# Study Guide: Residue Replacements in a Nanobody Against a Burkholderiaceae Secretion Protein

## The target and its site

The target is a secretion protein from Burkholderiaceae; the sequence here may be only one of its domains. The binder is a nanobody, a single antibody domain that usually grips its target through three loops, CDR1 to CDR3. Residues are counted sequentially along each chain, not by an antibody numbering scheme.

Target sequence: MDDTIRSPAGGDPVRRYLAARGLDTRLAHFEGSEFVLGRRVEWGELELSYRFQDGVVFICSVESLRPPEGIGGAVKRLVELLLDIAHEVPEVKEIRGLVTDDAGDREQRIARVRLKQVLMAEGAIEVEYDGARWLSLKVRS

Starting binder sequence: DVQLVESGGGLVQPGGSLRLSCAASESLSNYLYMAWYRQGPGEQRELVAVISLGGYTYYADSVKGRFTISRDNAKNMVYLLMSNLRPEDTAVYYCNRERDPPWGQGTQVTVSS

Modelled complex:
Amino acid sequence: MDDTIRSPAGGDPVRRYLAARGLDTRLAHFEGSEFVLGRRVEWGELELSYRFQDGVVFICSVESLRPPEGIGGAVKRLVELLLDIAHEVPEVKEIRGLVTDDAGDREQRIARVRLKQVLMAEGAIEVEYDGARWLSLKVRS
Amino acid sequence: DVQLVESGGGLVQPGGSLRLSCAASESLSNYLYMAWYRQGPGEQRELVAVISLGGYTYYADSVKGRFTISRDNAKNMVYLLMSNLRPEDTAVYYCNRERDPPWGQGTQVTVSS
Repeated sequence: MDDTIRSPAGGDPVRRYLAARGLDTRLAHFEGSEFVLGRRVEWGELELSYRFQDGVVFICSVESLRPPEGIGGAVKRLVELLLDIAHEVPEVKEIRGLVTDDAGDREQRIARVRLKQVLMAEGAIEVEYDGARWLSLKVRS
Repeated sequence: DVQLVESGGGLVQPGGSLRLSCAASESLSNYLYMAWYRQGPGEQRELVAVISLGGYTYYADSVKGRFTISRDNAKNMVYLLMSNLRPEDTAVYYCNRERDPPWGQGTQVTVSS
């Protein structure tokens, strides 16, 4: 039996919180395949793809649904949503995002730099797991 | 652009094992997902396995329990350990971060009784 994120029946407490706020999520699939990577939620001009596992909210991607007036403001509002999730969902212990500096087009790279800046202002630190650098924001201790 | 070099394929008997390797020219820490694909004779390229940067794995139903994907981000390597091979596993195997050109040359796996 495969132990995947799709296995916990209704057990995604982040999904339940978002639903209670009136925010629908959709399954995030790898390349349209049957592989479920996590969930996607729209927040303003942006879409967050996330995975919740072992107390960690992984930021898988942040994409623009439509051009925002200011990308910095849109990212700040997204981080506020992430912090709301972390504070209101007791199972969430950490928000983790990939530190990558050259993937995607220019707008995606700008959004990623802003995301890093805002998360670090909220206390995130760079950490290394398995040879990769992550931003880690621990929210319960 | 990333260059990917697959290796480790060969001719094996049914029930045999092979370990495929994928060497990347860029840091794998830049890629949230890495995947193995395969293309059999006259078939479309199909997704076999996926591994996330954090080590979360996914497998096509046809290979679950027999194949194991892994990645070593420090060495810029992705691996596919294939066990209990069957004739239907015969294909050219490719690695990629997503279905995004350019593709490597692939490595041929042939399972023949």

The site on the target is built mostly from strands and loops. It mixes greasy residues (F30, F35, L37, F58, C60, L98, A132, W134) with acidic ones (E31, E34, D101, D102) and basic ones (R51, R96, R133). All structures here are computed models, and every change in binding is a prediction, not a measurement.

Each variant below is built on the working design, which is the best design so far.

## Y59R/R97L

Problem: Y59 sits in the binder's CDR2 and R97 in its CDR3. Does Y59R/R97L help or hurt?

Solution: It hurts, by prediction, so the starting design remains the working design. Neither original residue has a steady contact with the target, and the model cannot place either new side chain with confidence. The contacts therefore don't explain the loss, and the pair can't be separated.

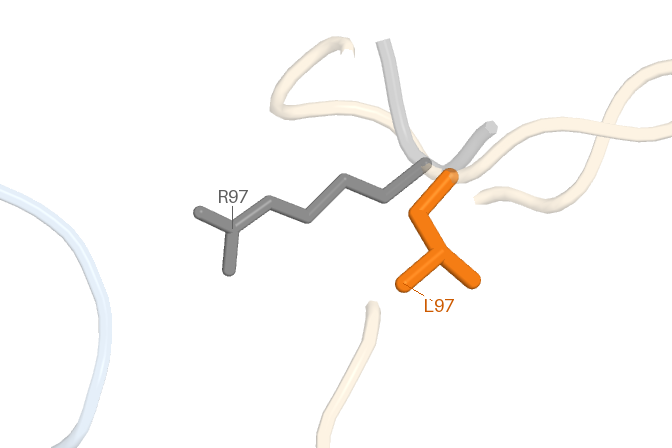
Close-up of R97L, with the old side chain in gray and the new one in orange; target residues are blue in these views, but none is close enough to be drawn here. Dashes in these pictures mark polar contacts in a single prediction; only those that persist from model to model count as bonds in the text.

## G54F

Problem: G54 is a CDR2 residue of the binder. Would the G54F variant bind the target less well than the working design?

Solution: No, it is predicted to bind better, and it becomes the working design. G54 has no side chain to offer and makes no steady contact. F54 reaches target residues R51, F58, C60 and W134. The likely reason is that a large aromatic ring buries itself among greasy neighbors.

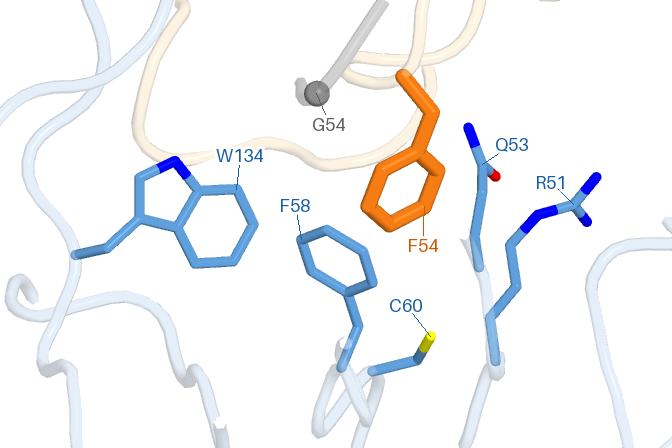
Close-up of G54F, with target residues R51, Q53, F58, C60 and W134.

## S29H

Problem: S29 lies in the binder's CDR1. Does S29H strengthen how the binder holds onto the target?

Solution: No, predicted binding stays roughly where it was, and the working design is kept. S29 touches the target's A132. H29 keeps that contact, adds G131, and hydrogen-bonds to the backbone of G131. Elsewhere, binder F54 loses C60, Y56 trades Q53 for D3, and D61 comes near E34, which has the same charge. Gains and losses may simply offset each other.

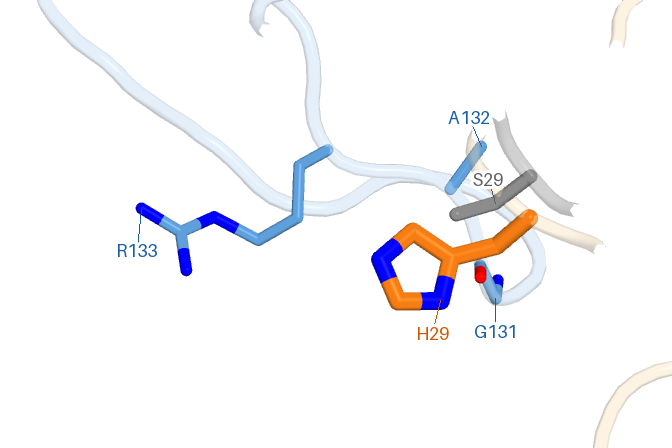
Close-up of S29H, with target residues G131, A132 and R133.

## L32R

Problem: L32 is another CDR1 residue of the binder. How would L32R change the interaction with the target?

Solution: It is predicted to weaken it greatly, so the working design stands. L32 nestles against target residues C60 and L98, while R32 has no reliable position in the model. A plausible reason is that a charged side chain is a poor substitute for a greasy one here.

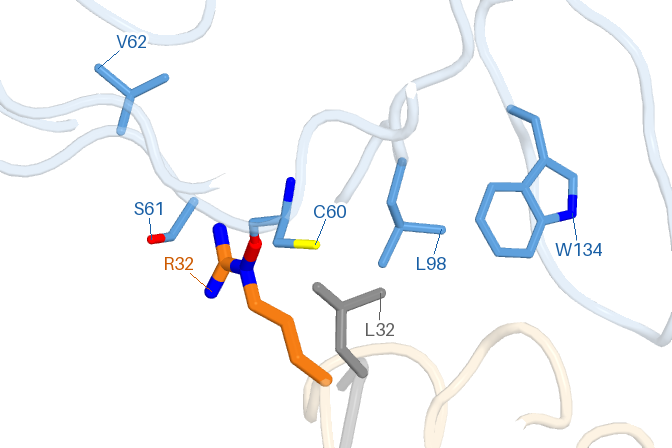
Close-up of L32R, with target residues C60, S61, V62, L98 and W134.

## L32E/L53F

Problem: This variant changes L32 in CDR1 and L53 in CDR2 of the binder. Does L32E/L53F help or hurt?

Solution: It hurts, with a large predicted loss, and the working design is unchanged. L32 contacts the target's C60 and L98; L53 contacts L98, A132 and W134. Neither new side chain is placed confidently. The negative charge at position 32 probably suits those greasy neighbors badly, but the share due to L53F is unknown.

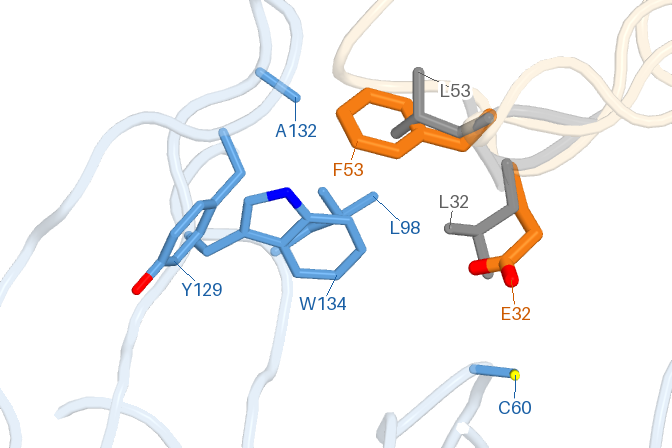
Close-up of L32E and L53F, with the variant laid onto the earlier design's pose and target residues C60, L98, Y129, A132 and W134.

## F54R

Problem: The binder's CDR2 residue F54 is replaced again. Would the F54R variant bind the target less well than the working design?

Solution: Yes, far less well, by prediction; F54 stays. The phenylalanine covers target residues R51, F58, C60 and W134, and the model finds no dependable place for R54. Arginine gives up the aromatic ring and brings a positive charge towards R51, which is also positive, so the loss is unsurprising.

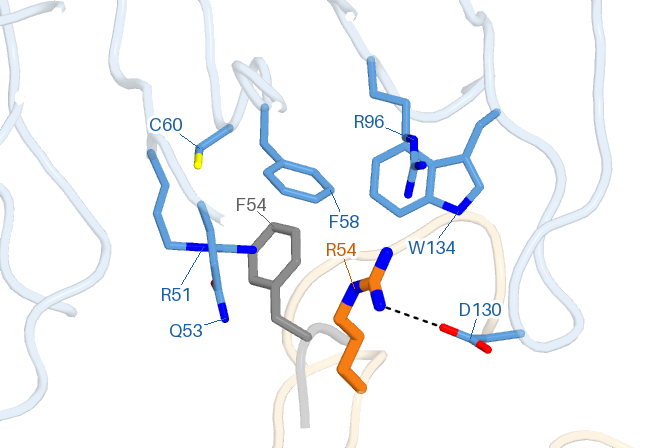
Close-up of F54R, with target residues R51, Q53, F58, C60, R96, D130 and W134.

## V50L/Y56W

Problem: Both V50 and Y56 belong to the binder's CDR2. Does V50L/Y56W strengthen how the binder holds onto the target?

Solution: Yes, predicted binding becomes much stronger, and this variant is the new working design. L50 keeps V50's contacts with the target's F30 and F35. Y56 touches F35, R51 and Q53 and hydrogen-bonds to Q53; W56 gives up that bond and lies against R51, F58 and C60. The whole pose shifts, and binder S29 now hydrogen-bonds to the backbone of R133. The larger greasy surface of tryptophan may help, but the two replacements are not tested apart.

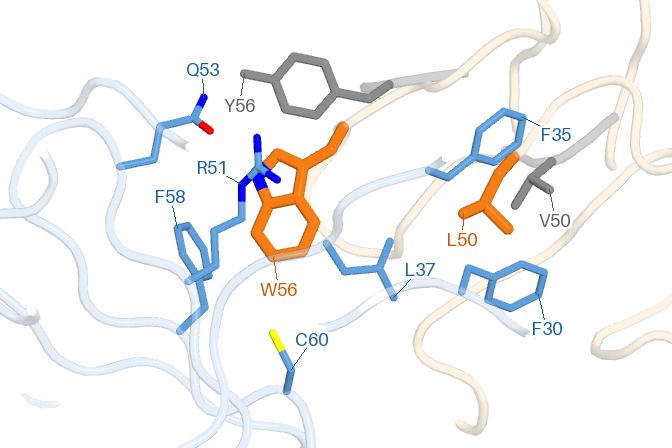
Close-up of V50L and Y56W, with target residues F30, F35, L37, R51, Q53, F58 and C60.

## N30S/Y31H

Problem: N30 and Y31 are neighbors in the binder's CDR1. How would N30S/Y31H change the interaction with the target?

Solution: It is predicted to weaken it, so the working design is retained. N30 grazes target residues T100, D101 and R133, whereas the smaller S30 grazes only T100. Y31 has no steady contact, and H31 comes only marginally near D102. Binder S29 also loses its hydrogen bond to the backbone of R133, and F54 loses R96. Those losses may matter most, though neither replacement can be singled out.

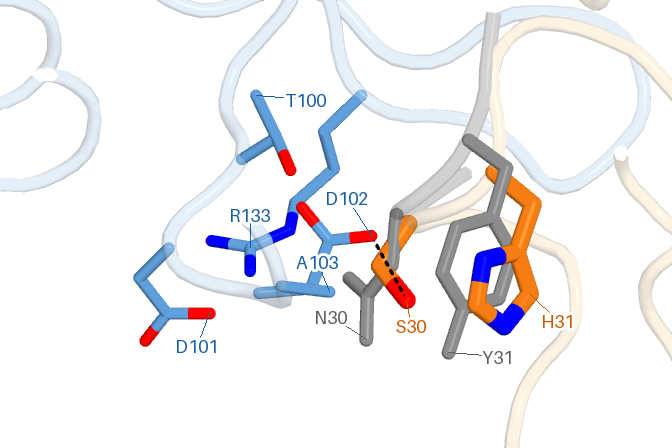
Close-up of N30S and Y31H, with target residues T100, D101, D102, A103 and R133.

## F54L

Problem: At the binder's CDR2 position 54, leucine replaces phenylalanine. Does F54L help or hurt?

Solution: It hurts, and the predicted loss is large; the working design keeps F54. In the shifted pose, F54 contacts the target's F58, R96 and W134. L54 keeps F58 and W134 but loses R96, and binder S29 drops its bond to the R133 backbone. Leucine is greasy too, so the missing aromatic ring is a likely part of the reason.

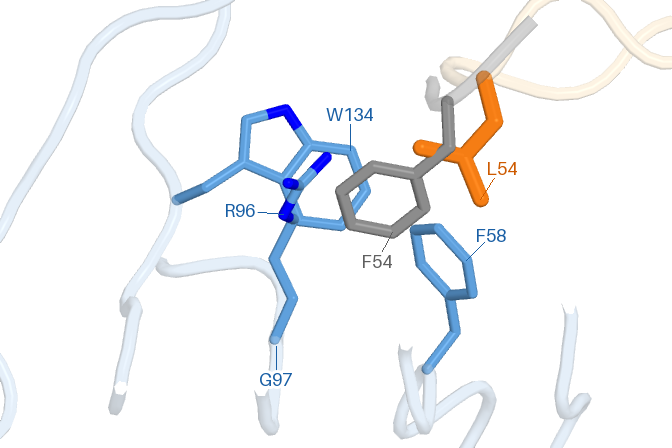
Close-up of F54L, with target residues F58, R96, G97 and W134.

## S29G/F54I

Problem: One replacement is in the binder's CDR1, the other in CDR2. Would the S29G/F54I variant bind the target less well than the working design?

Solution: Yes, less well, by prediction, and the working design carries on unchanged. S29 touches target residue R133 and hydrogen-bonds to its backbone; G29 has no side chain to do so and only skims L98 and A132. I54 retains F58 and W134 but not R96. Both changes plausibly contribute, in unknown proportions.

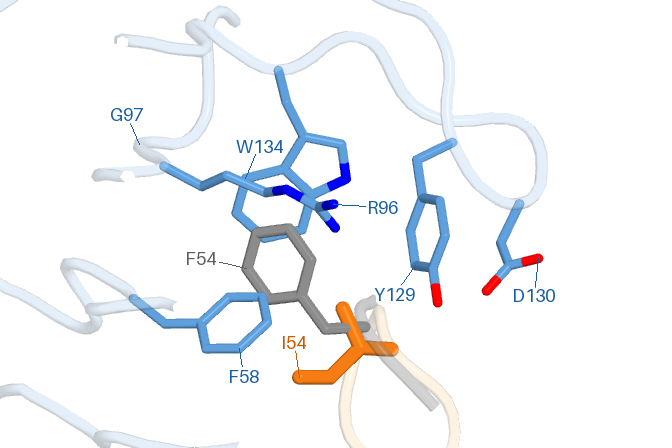
Close-up of F54I, with target residues F58, R96, G97, Y129, D130 and W134.

## W56M/R99N

Problem: W56 is in the binder's CDR2 and R99 in its CDR3. Does W56M/R99N strengthen how the binder holds onto the target?

Solution: No, predicted binding gets far weaker, and the working design is kept. W56 covers the target's R51, F58 and C60, while M56 touches I5 and R51. R99 forms a salt bridge with E31 and a hydrogen bond to it through its own backbone; N99 has no steady contact. Uncharged asparagine cannot replace the salt bridge, but the damage can't be divided between the two sites.

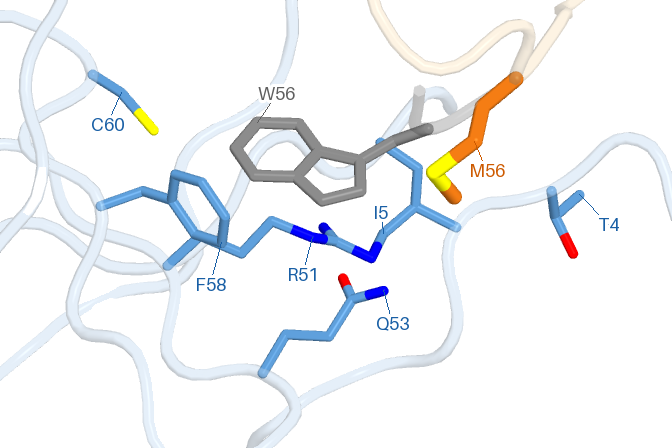
Close-up of W56M, with target residues T4, I5, R51, Q53, F58 and C60.

## Y33D

Problem: Y33 sits in the binder's CDR1. How would Y33D change the interaction with the target?

Solution: It is predicted to weaken it severely, so Y33 remains in the working design. The tyrosine lies against target residues F30 and L37, and D33 has no trustworthy placement. A small, charged side chain is probably a bad match for two greasy neighbors.

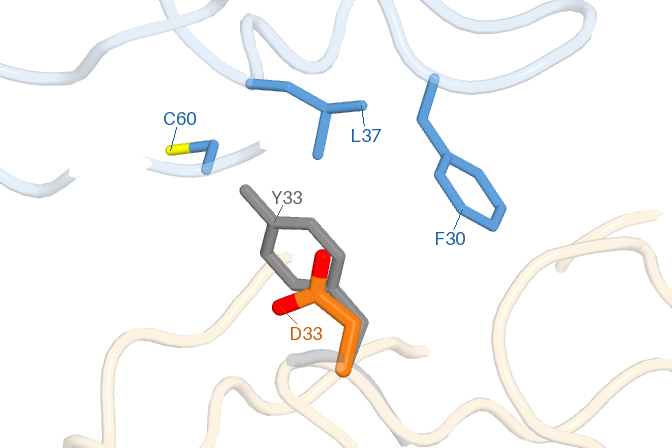
Close-up of Y33D, with target residues F30, L37 and C60.

## Y33I

Problem: The same CDR1 position of the binder now receives isoleucine. Does Y33I help or hurt?

Solution: It helps, with a large predicted gain, and becomes the working design. I33 keeps the target's F30 but loses L37, which binder residues L32 and W56 now reach instead. Y58 gains E34 but loses a hydrogen bond to the V36 backbone. Isoleucine's greasy character fits the site, yet the contacts alone don't account for so large a gain.

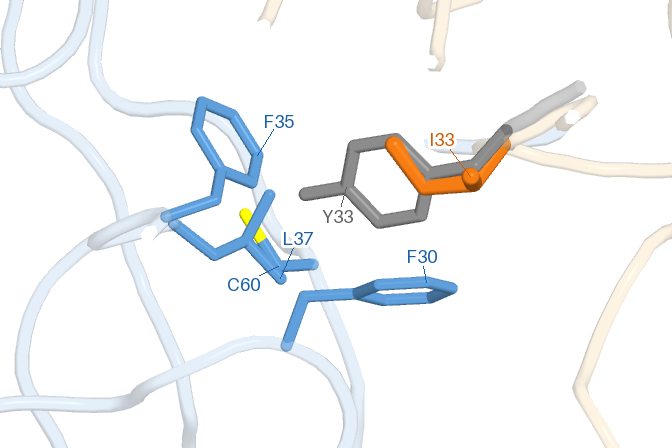
Close-up of Y33I, with target residues F30, F35, L37 and C60.

## W56V

Problem: Valine takes the place of W56 in the binder's CDR2. Would the W56V variant bind the target less well than the working design?

Solution: Yes, far less well, by prediction; the working design keeps W56. The tryptophan spans target residues L37, R51, F58 and C60, while V56 touches only F35. Binder S29 also loses its bond to the R133 backbone. Valine is greasy but probably too small to cover the same surface.

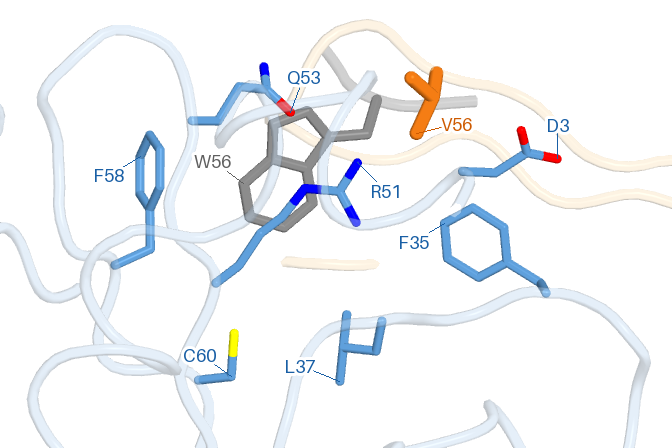
Close-up of W56V, with target residues D3, F35, L37, R51, Q53, F58 and C60.

## E98R

Problem: E98 is in the binder's CDR3, and this replacement reverses its charge. Does E98R strengthen how the binder holds onto the target?

Solution: No, predicted binding stays about level, and the working design is not replaced. Both E98 and R98 make only marginal contact with target residues F30 and E31. So slight a contact probably leaves little for the charge to act on.

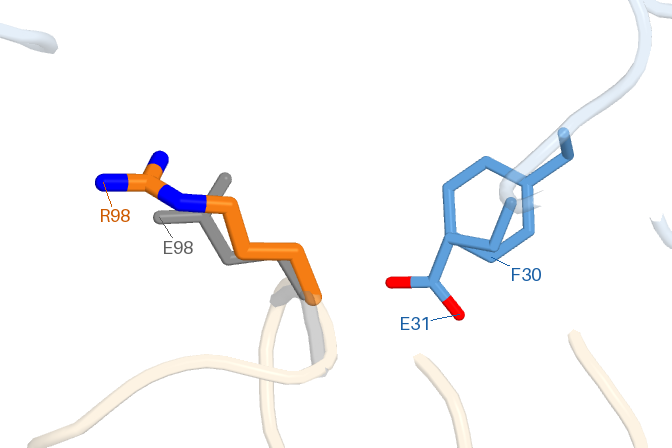
Close-up of E98R, with target residues F30 and E31.

## The final design

The best design overall carries G54F, V50L, Y56W and Y33I, and is predicted to bind far better than the starting design.

Final binder sequence: DVQLVESGGGLVQPGGSLRLSCAASESLSNYLIMAWYRQGPGEQRELVALISLFGWTYYADSVKGRFTISRDNAKNMVYLLMSNLRPEDTAVYYCNRERDPPWGQGTQVTVSS

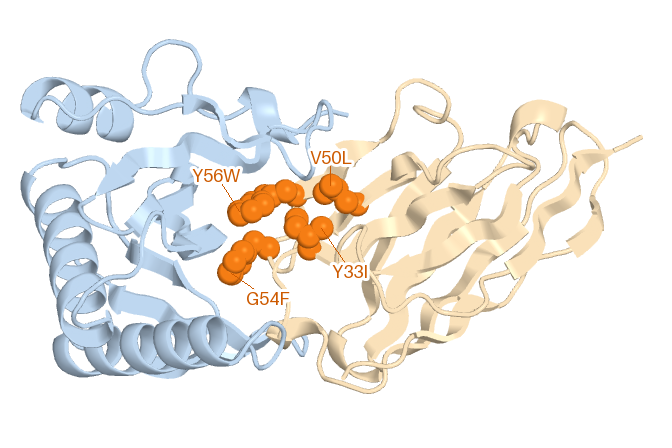
The whole final complex, with the target in pale blue, the binder in pale orange, and the side chains that differ from the start as orange spheres.

## What this target wants from a binder

The predictions favor a broad, greasy CDR1 and CDR2 surface. Position 54 wants phenylalanine: arginine and leucine each cost a great deal, and isoleucine also loses when paired with S29G. Position 56 favors tryptophan. Valine there is far worse, while the gain from Y56W came together with V50L, so leucine at position 50 is a reasonable but unproven choice.

In CDR1, position 32 favors leucine and position 33 isoleucine. Tyrosine is workable at 33, but aspartate is not. At position 29, a side chain that can hydrogen-bond to the target's backbone looks useful: serine does so in the final design, and histidine was about equal in an earlier one. In CDR3, R99 is worth keeping for its salt bridge with the target's E31, though its loss was tested only alongside W56M. Position 98 seems tolerant.

What the predictions advise against is charge at positions 32, 33 and 54, and small side chains at 56. The losses from Y59R/R97L and N30S/Y31H also argue for caution there, without showing which residue matters.